# Fitting a minibinder to an HxlR-type protein

A tryptophan stands out on the helical face of this target, a bacterial HTH hxlR-type domain-containing protein. Alanines, leucines and a phenylalanine lie along the same face, bordered by charged residues. The binder is a 75-residue miniprotein that lays two helices against it.

Target sequence: MENCGFATALRAIEGKWKVDILCELGKAARRFGRLRQAIPLISEKMLAQQLRELEADGLVSRTTYPEIPPKVVYALTERGAALNVAAAALCKWGEEFGGDNKVRPEARVVAAG

Starting binder: MSEEEKEERKKRIMSKMKFLGEEMEELIEEAREELKKAKTREERKRILEEKEEKFLRKLSRVLEYVKEFGEVEEQ

Predicted structure:
Amino acid sequence: MENCGFATALRAIEGKWKVDILCELGKAARRFGRLRQAIPLISEKMLAQQLRELEADGLVSRTTYPEIPPKVVYALTERGAALNVAAAALCKWGEEFGGDNKVRPEARVVAAG
Amino acid sequence: MSEEEKEERKKRIMSKMKFLGEEMEELIEEAREELKKAKTREERKRILEEKEEKFLRKLSRVLEYVKEFGEVEEQ
């Protein structure tokens, strides 16, 4: 039996881009373009898809301000902020120890769980 | 559970996760320091494997708290 919170957490940390997105939103609420700049290897199409999935999982909120053109801002929800403790730690581990021979810790969390 | 009780529980869960996050950062710092002293590739690999194992155990605990957080929200 899977509950929503645990399954959502696993999907978020197993995704190639979702940890990066959560980590960036943990720093500040961001517009789409700012997220692209922070994650330069992600395509526009992929970023949009990842954000839709994170919003559907209740981890990210999207707010549209009535401007011309409309201003859209993404931010972490409370659940997203809680999960970001894990995402931020993974990002920092990757920055310090990432490279050719590095282990991907998120795969081992699934086995432990 | 009342909304006030839910918020108090979520706050306590966040506090526990923050503490684990601090411990995870300490592991990263310890690994960095020990790698400075390592003399061989085998020593570096052993240090990283040991620290990674500890890091993953703490990460697993954080994810269990995220699960608990979600359960509180759903009540």
């Amino acid at each position: 039996m899977e509950n929503c919170g645990f399954a959502t957490a696993l999907r978020a940390i197993e995704g190639k881009w979702k940890v990066d997105i959560l980590c960036e939103l943990g720093k500040a609420a961001r517009r789409f373009g700012r997220l692209r700049q922070a994650i330069p290897l992600i395509s526009e199409k992929m970023l949009a898809q990842q954000l839709r999935e994170l919003e559907a999982d209740g981890l990210v909120s999207r707010t549209t301000y009535p401007e011309i053109p409309p201003k859209v801002v993404y931010a972490l929800t409370e659940r997203g902020a809680a999960l970001n403790v894990a995402a931020a730690a993974l990002c920092k581990w990757g920055e310090e120890f990432g490279g050719d021979n590095k282990v991907r810790p998120e795969a081992r969390v699934v086995a432990a769980g | 559970m009342s909304e006030e009780e839910k918020e108090e529980r979520k706050k306590r869960i966040m506090s526990k996760m923050k503490f684990l996050g601090e411990e995870m950062e300490e592991l990263i710092e310890e690994a960095r320091e020990e790698l400075k002293k390592a003399k061989t590739r085998e020593e570096r690999k052993r240090i990283l494997e040991e620290k990674e194992e500890k890091f993953l155990r703490k990460l697993s605990r954080v994810l269990e708290y995220v699960k608990e957080f979600g359960e509180v929200e759903e009540q």

All structures and outcomes here come from a structural model, so they are plausible but untested predictions. Each variant makes one or more swaps in the parent, meaning the best binder so far.

## The nonpolar face and its charged edge

Problem: Binder F55 rests against target A89, L90 and W93, while binder E73 forms a salt bridge with target R79 near the like-charged E78. What does F55L+E73N do?

Solution: The variant is predicted to bind worse, so the starting design remains the parent. L55 retains only target W93, and N73 loses the salt bridge. Either loss could be responsible, despite new contacts from the binder's first helix.

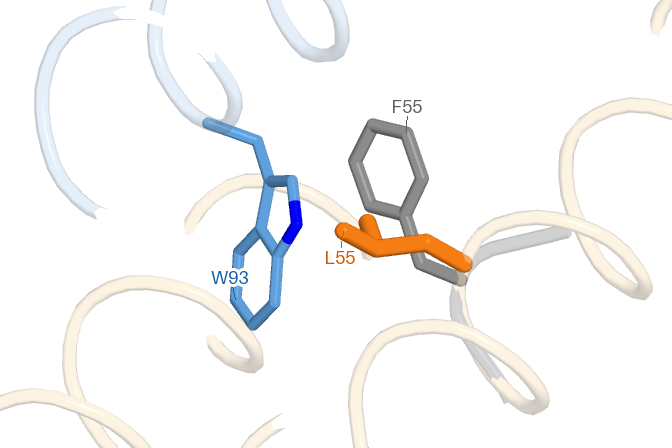
F55L beside target W93, with the old binder overlaid on the new pose, the old side chain gray, the new one orange and the target residue blue. In every panel, a dashed line is a polar contact in that particular model; the discussion ignores those that don't recur across predictions.

Problem: Binder E74 only grazes target C4 and R79. Does shortening it with E74D matter?

Solution: This swap is predicted to be helpful, and the variant becomes the parent. D74 forms a salt bridge with target R79, which also gains a hydrogen bond to the backbone of binder G70. The charge is unchanged, so the benefit probably comes from better placement of the carboxylate.

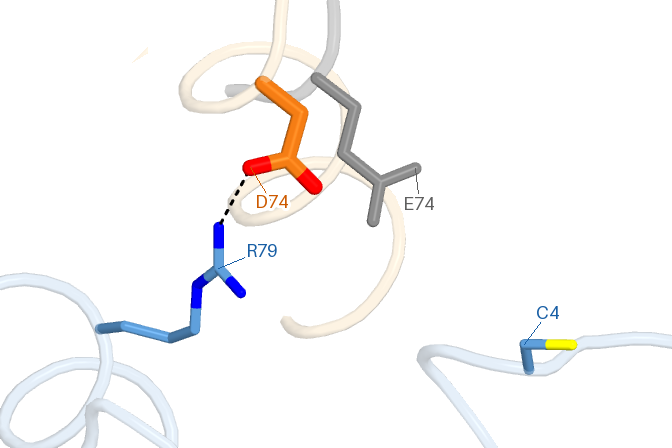
E74D with target C4 and R79.

Problem: Binder L48 leans on target F97. How does an aromatic ring fare here, in L48F?

Solution: Predicted binding is about the same, and the parent keeps L48. F48 reaches target W93 as well as F97, but binder E52 loses contact with target V103. The gain and loss may cancel.

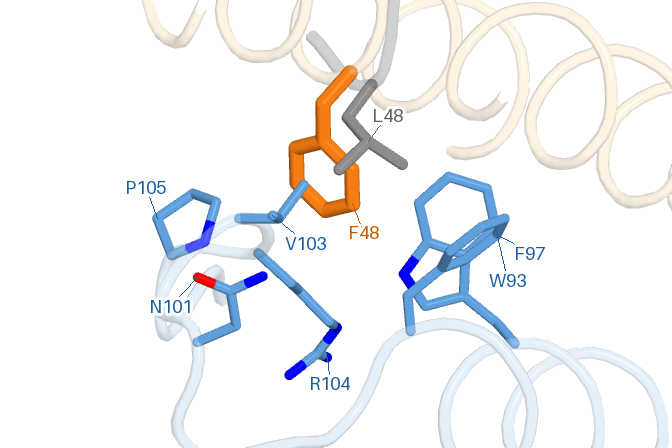
L48F among target residues including W93, F97 and V103.

Problem: Binder V62 sits against target V85 and A86. What follows from V62E?

Solution: The result is a poorer predicted binder and is set aside. E62 hardly reaches either partner, and binder E52 parts from target V103. This nonpolar patch probably offers a carboxylate nothing to replace the water it must shed.

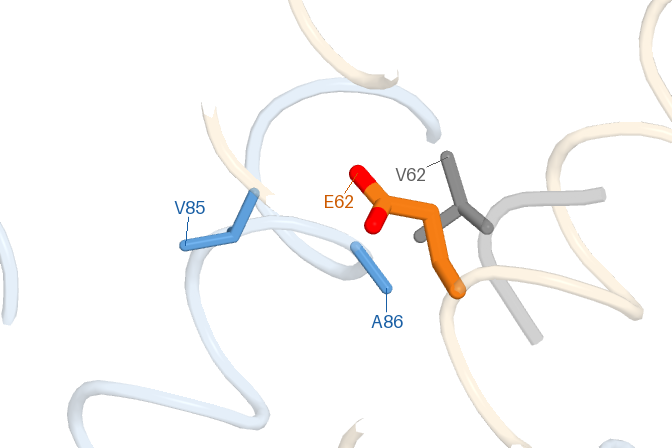
V62E opposite target V85 and A86.

## Around the aromatic residues

Problem: Binder I28 nestles among target K92, W93, E96 and F97, while binder L56 skims target V103 and R108. What is the effect of I28V+L56M?

Solution: The variant is predicted to bind far more weakly, and neither swap is kept. V28 has the same neighbours, while M56 makes no lasting contact. Binder M17 loses target V85, and binder G70 loses its hydrogen bond. The smaller valine may fill its space less snugly, but the contacts do not clearly explain so large a drop or assign it to either swap.

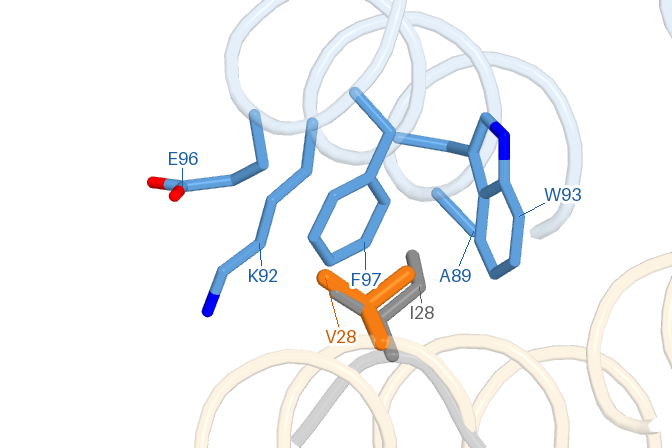
I28V with target A89, K92, W93, E96 and F97, the old binder overlaid on the new pose.

Problem: Binder I28 touches target K92, W93, E96 and F97, and binder F55 covers target A89, L90 and W93. How does I28L+F55Q compare?

Solution: It is a much poorer predicted binder, so the parent stands. L28 loses target E96, and Q55 only brushes target L90 and W93. The binder shifts, breaking the salt bridge from its K10 to target E78. A polar amide on a hydrophobic patch is a likely cause, though altered branching at position 28 may contribute.

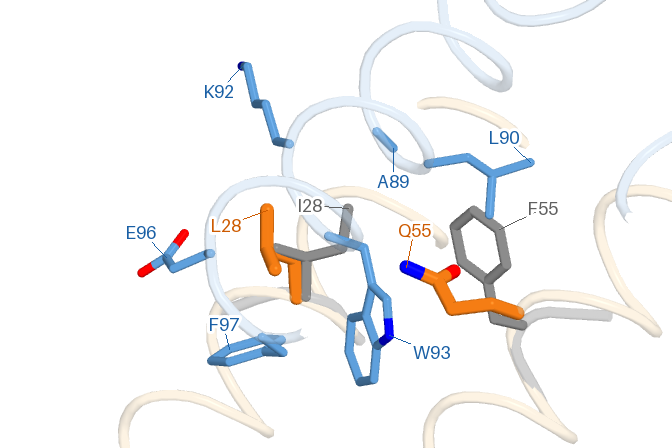
I28L+F55Q with target A89, L90, K92, W93, E96 and F97, the old binder overlaid on the new pose.

## The two ends of the interface

Problem: Binder V66 contacts target L83, and binder F69 lies across target E78, R79 and A82. What happens with V66F+F69L?

Solution: Together the swaps are predicted to be harmful and are dropped. F66 adds target A9, L59 and R79, but L69 retains only R79. Binder M17 and V62 both lose target V85, and the G70 hydrogen bond disappears. Moving the bulk along the helix may disturb the surrounding fit.

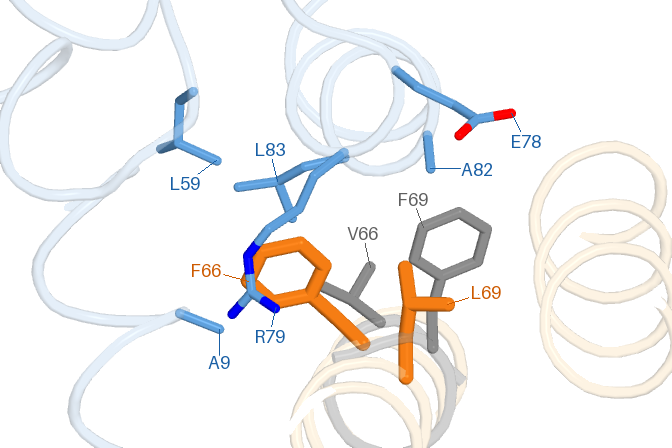
V66F+F69L with target A9, L59, E78, R79, A82 and L83.

Problem: Binder R32 pairs with target E96, while binder E73 pairs with target R79 close to the negative E78. What does R32K+E73L change?

Solution: The variant is predicted to bind more tightly and becomes the parent, with D74 retained. K32 preserves the salt bridge and settles against target E96 and F97. L73 lies along target E78 and R79, although binder F69 and G70 lose their contacts with R79. Relief of charge repulsion and added packing could both help, and neither swap can be credited alone.

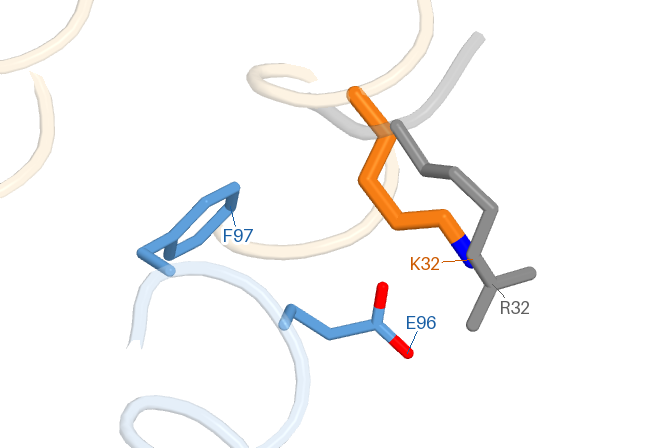
R32K with target E96 and F97.

## Along the binder's second helix

Problem: In this parent, binder L56 touches target R108, and binder K67 touches target G5. How does L56F+K67E fare?

Solution: Predicted binding hardly moves, so the parent stays. F56 adds target L90 and P105, while E67 meets target F6 in place of G5. These positions seem tolerant, though opposing effects could be hidden.

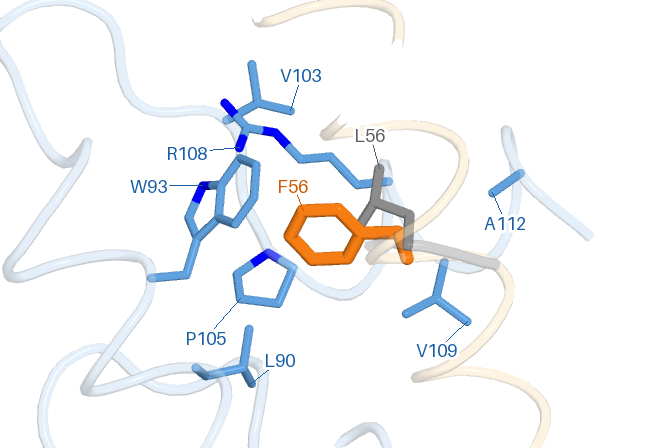
L56F among target residues including L90, P105 and R108.

Problem: Binder K67 lies against target G5. What comes of K67R, which keeps the positive charge?

Solution: The swap is predicted to be harmless but brings no gain and is not adopted. R67 makes only glancing contact with target G5, suggesting that this contact contributes little.

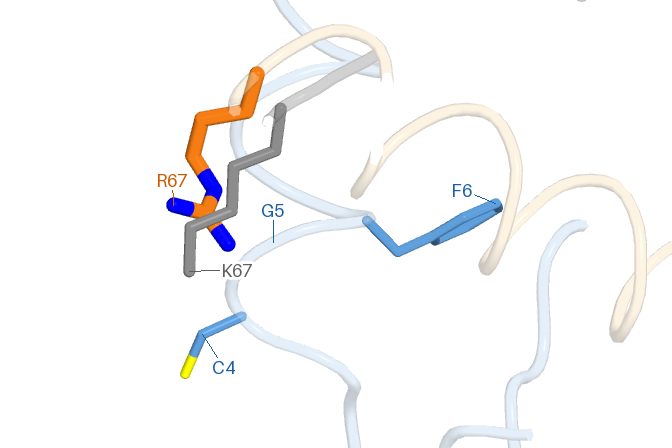
K67R near target C4, G5 and F6.

Problem: Binder K10 forms a salt bridge with target E78, and binder F55 spans target A89, L90 and W93. What does K10I+F55D do?

Solution: This variant is predicted to bind far worse and is discarded. The model cannot place it reliably, so its contacts are unknown. Isoleucine cannot form the salt bridge, and aspartate would bring a charge to a hydrophobic patch. Both may contribute.

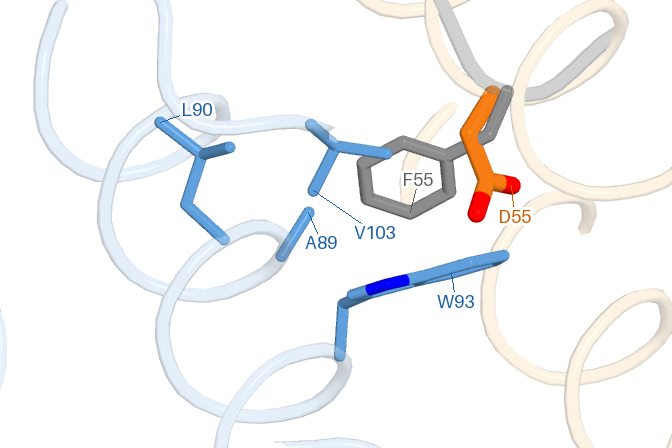
F55D with target A89, L90, W93 and V103, the variant overlaid on the parent's pose.

Problem: Binder L63 rests on target F6, and binder F69 on target E78 and A82. What is the effect of L63Q+F69W?

Solution: The pair is predicted to be very harmful, and the parent is retained. Q63 only skirts target G5, A9 and I13, while W69 moves to target R79. The binder shifts, separating its M17 from target V85 and its L73 from target E78, and breaking the D74 salt bridge. Lost hydrophobic contact, an oversized ring or both may be responsible.

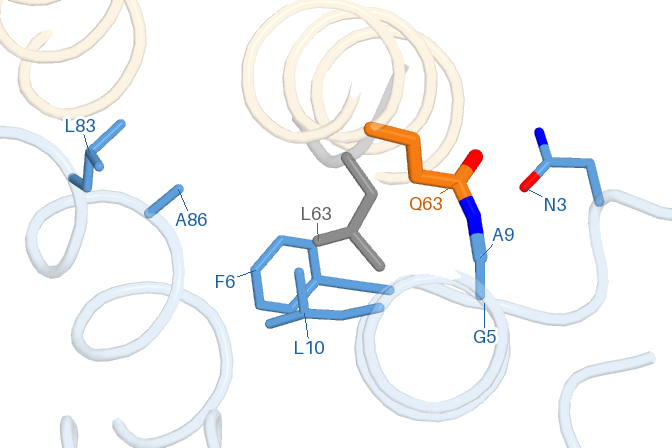
L63Q among target residues including G5, F6 and A9.

Problem: Binder L56 contacts target R108. What does L56F do alone?

Solution: The variant is predicted to bind about as well as the parent, which keeps L56. F56 adds target L90, binder E29 pairs with target K92, and binder L63 reaches target V109. These extra contacts apparently bring little net benefit.

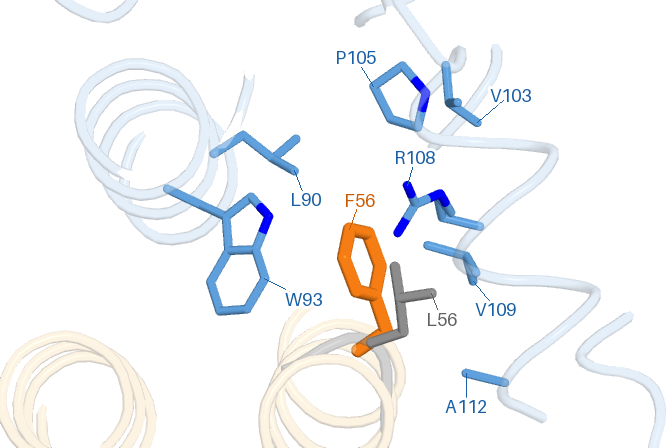
L56F with nearby target residues including L90, W93 and R108.

Problem: Binder F55 still covers target A89, L90 and W93. How does F55L behave by itself?

Solution: It is predicted to bind more weakly, so F55 stays. L55 again holds only target W93, and gains elsewhere do not compensate. With the swap isolated, the likely lesson is that hydrophobicity is not enough here: the broad ring also reaches target A89 and L90.

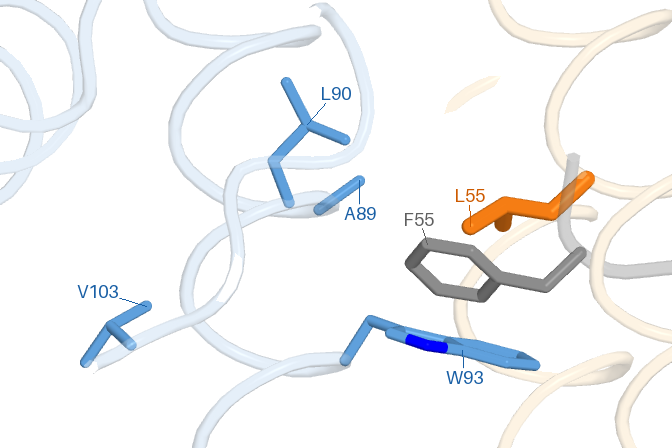
F55L with target A89, L90, W93 and V103.

## The first helix and the periphery

Problem: Binder R12 has no consistent target partner, while binder L56 meets target R108. What follows from R12E+L56F?

Solution: The pair is predicted to be harmless, without improving on the parent, and is not kept. E12 also stays clear of the target, and F56 touches target L90, P105 and R108. Since L56F alone is neutral too, the charge at position 12 probably matters little.

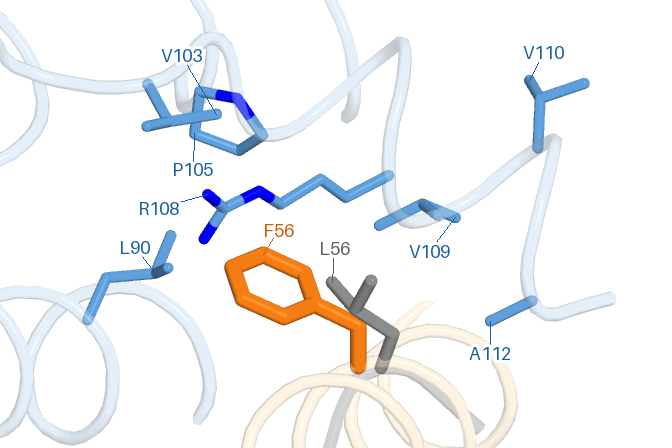
L56F with target residues including L90, P105, R108 and V109.

Problem: Binder G21 scarcely meets target V85. Does adding a methyl group with G21A change anything?

Solution: Predicted binding is essentially unchanged, and the parent stands. A21 remains at the fringe of target V85, while binder M17 loses contact with it. Alanine generally favors helices, but here it seems to add no useful packing.

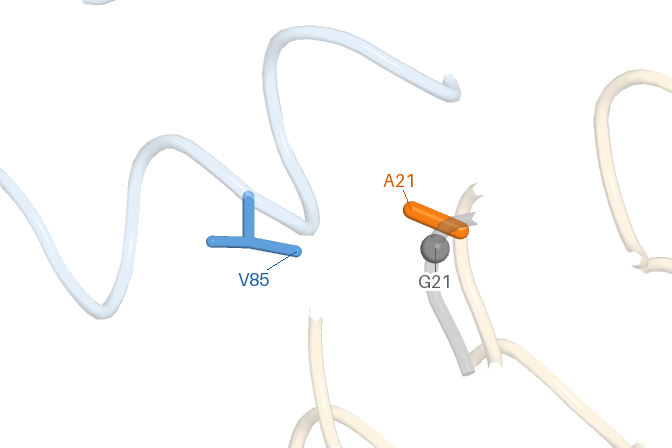
G21A beside target V85.

## The whole interface

The best design carries R32K+E73L+E74D and is predicted to bind far better than the start.

Final binder: MSEEEKEERKKRIMSKMKFLGEEMEELIEEAKEELKKAKTREERKRILEEKEEKFLRKLSRVLEYVKEFGEVLDQ

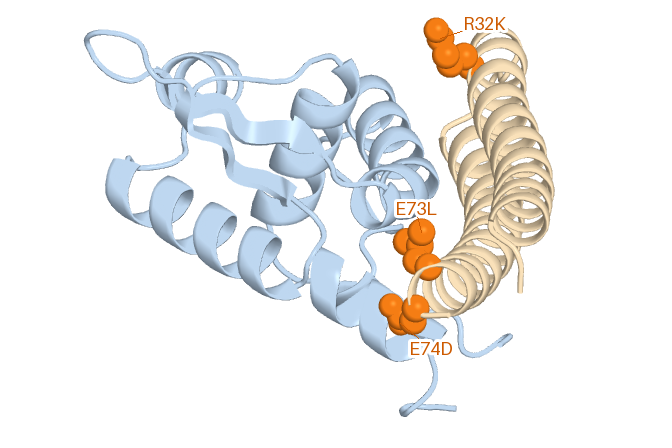
The final complex, with the target pale blue, the binder pale orange and the side chains changed by R32K+E73L+E74D as orange spheres.

The predictions favor a hydrophobic centre, with phenylalanine at binder position 55 spanning target A89, L90 and W93, and a nonpolar valine at 62 against target V85 and A86. They also favor keeping binder I28, L63, V66 and F69, though that evidence comes only from paired swaps.

At the edges, they favor aspartate at binder position 74 to meet target R79. Lysine at 32 beside target E96 and leucine at 73 beside target E78 are favored as a combination. The substitutions A21, F48, F56 and R67 are tolerated without predicted gain. The changes to avoid are a smaller or polar side chain at 55, a negative charge at 62, and added bulk that displaces neighbouring contacts.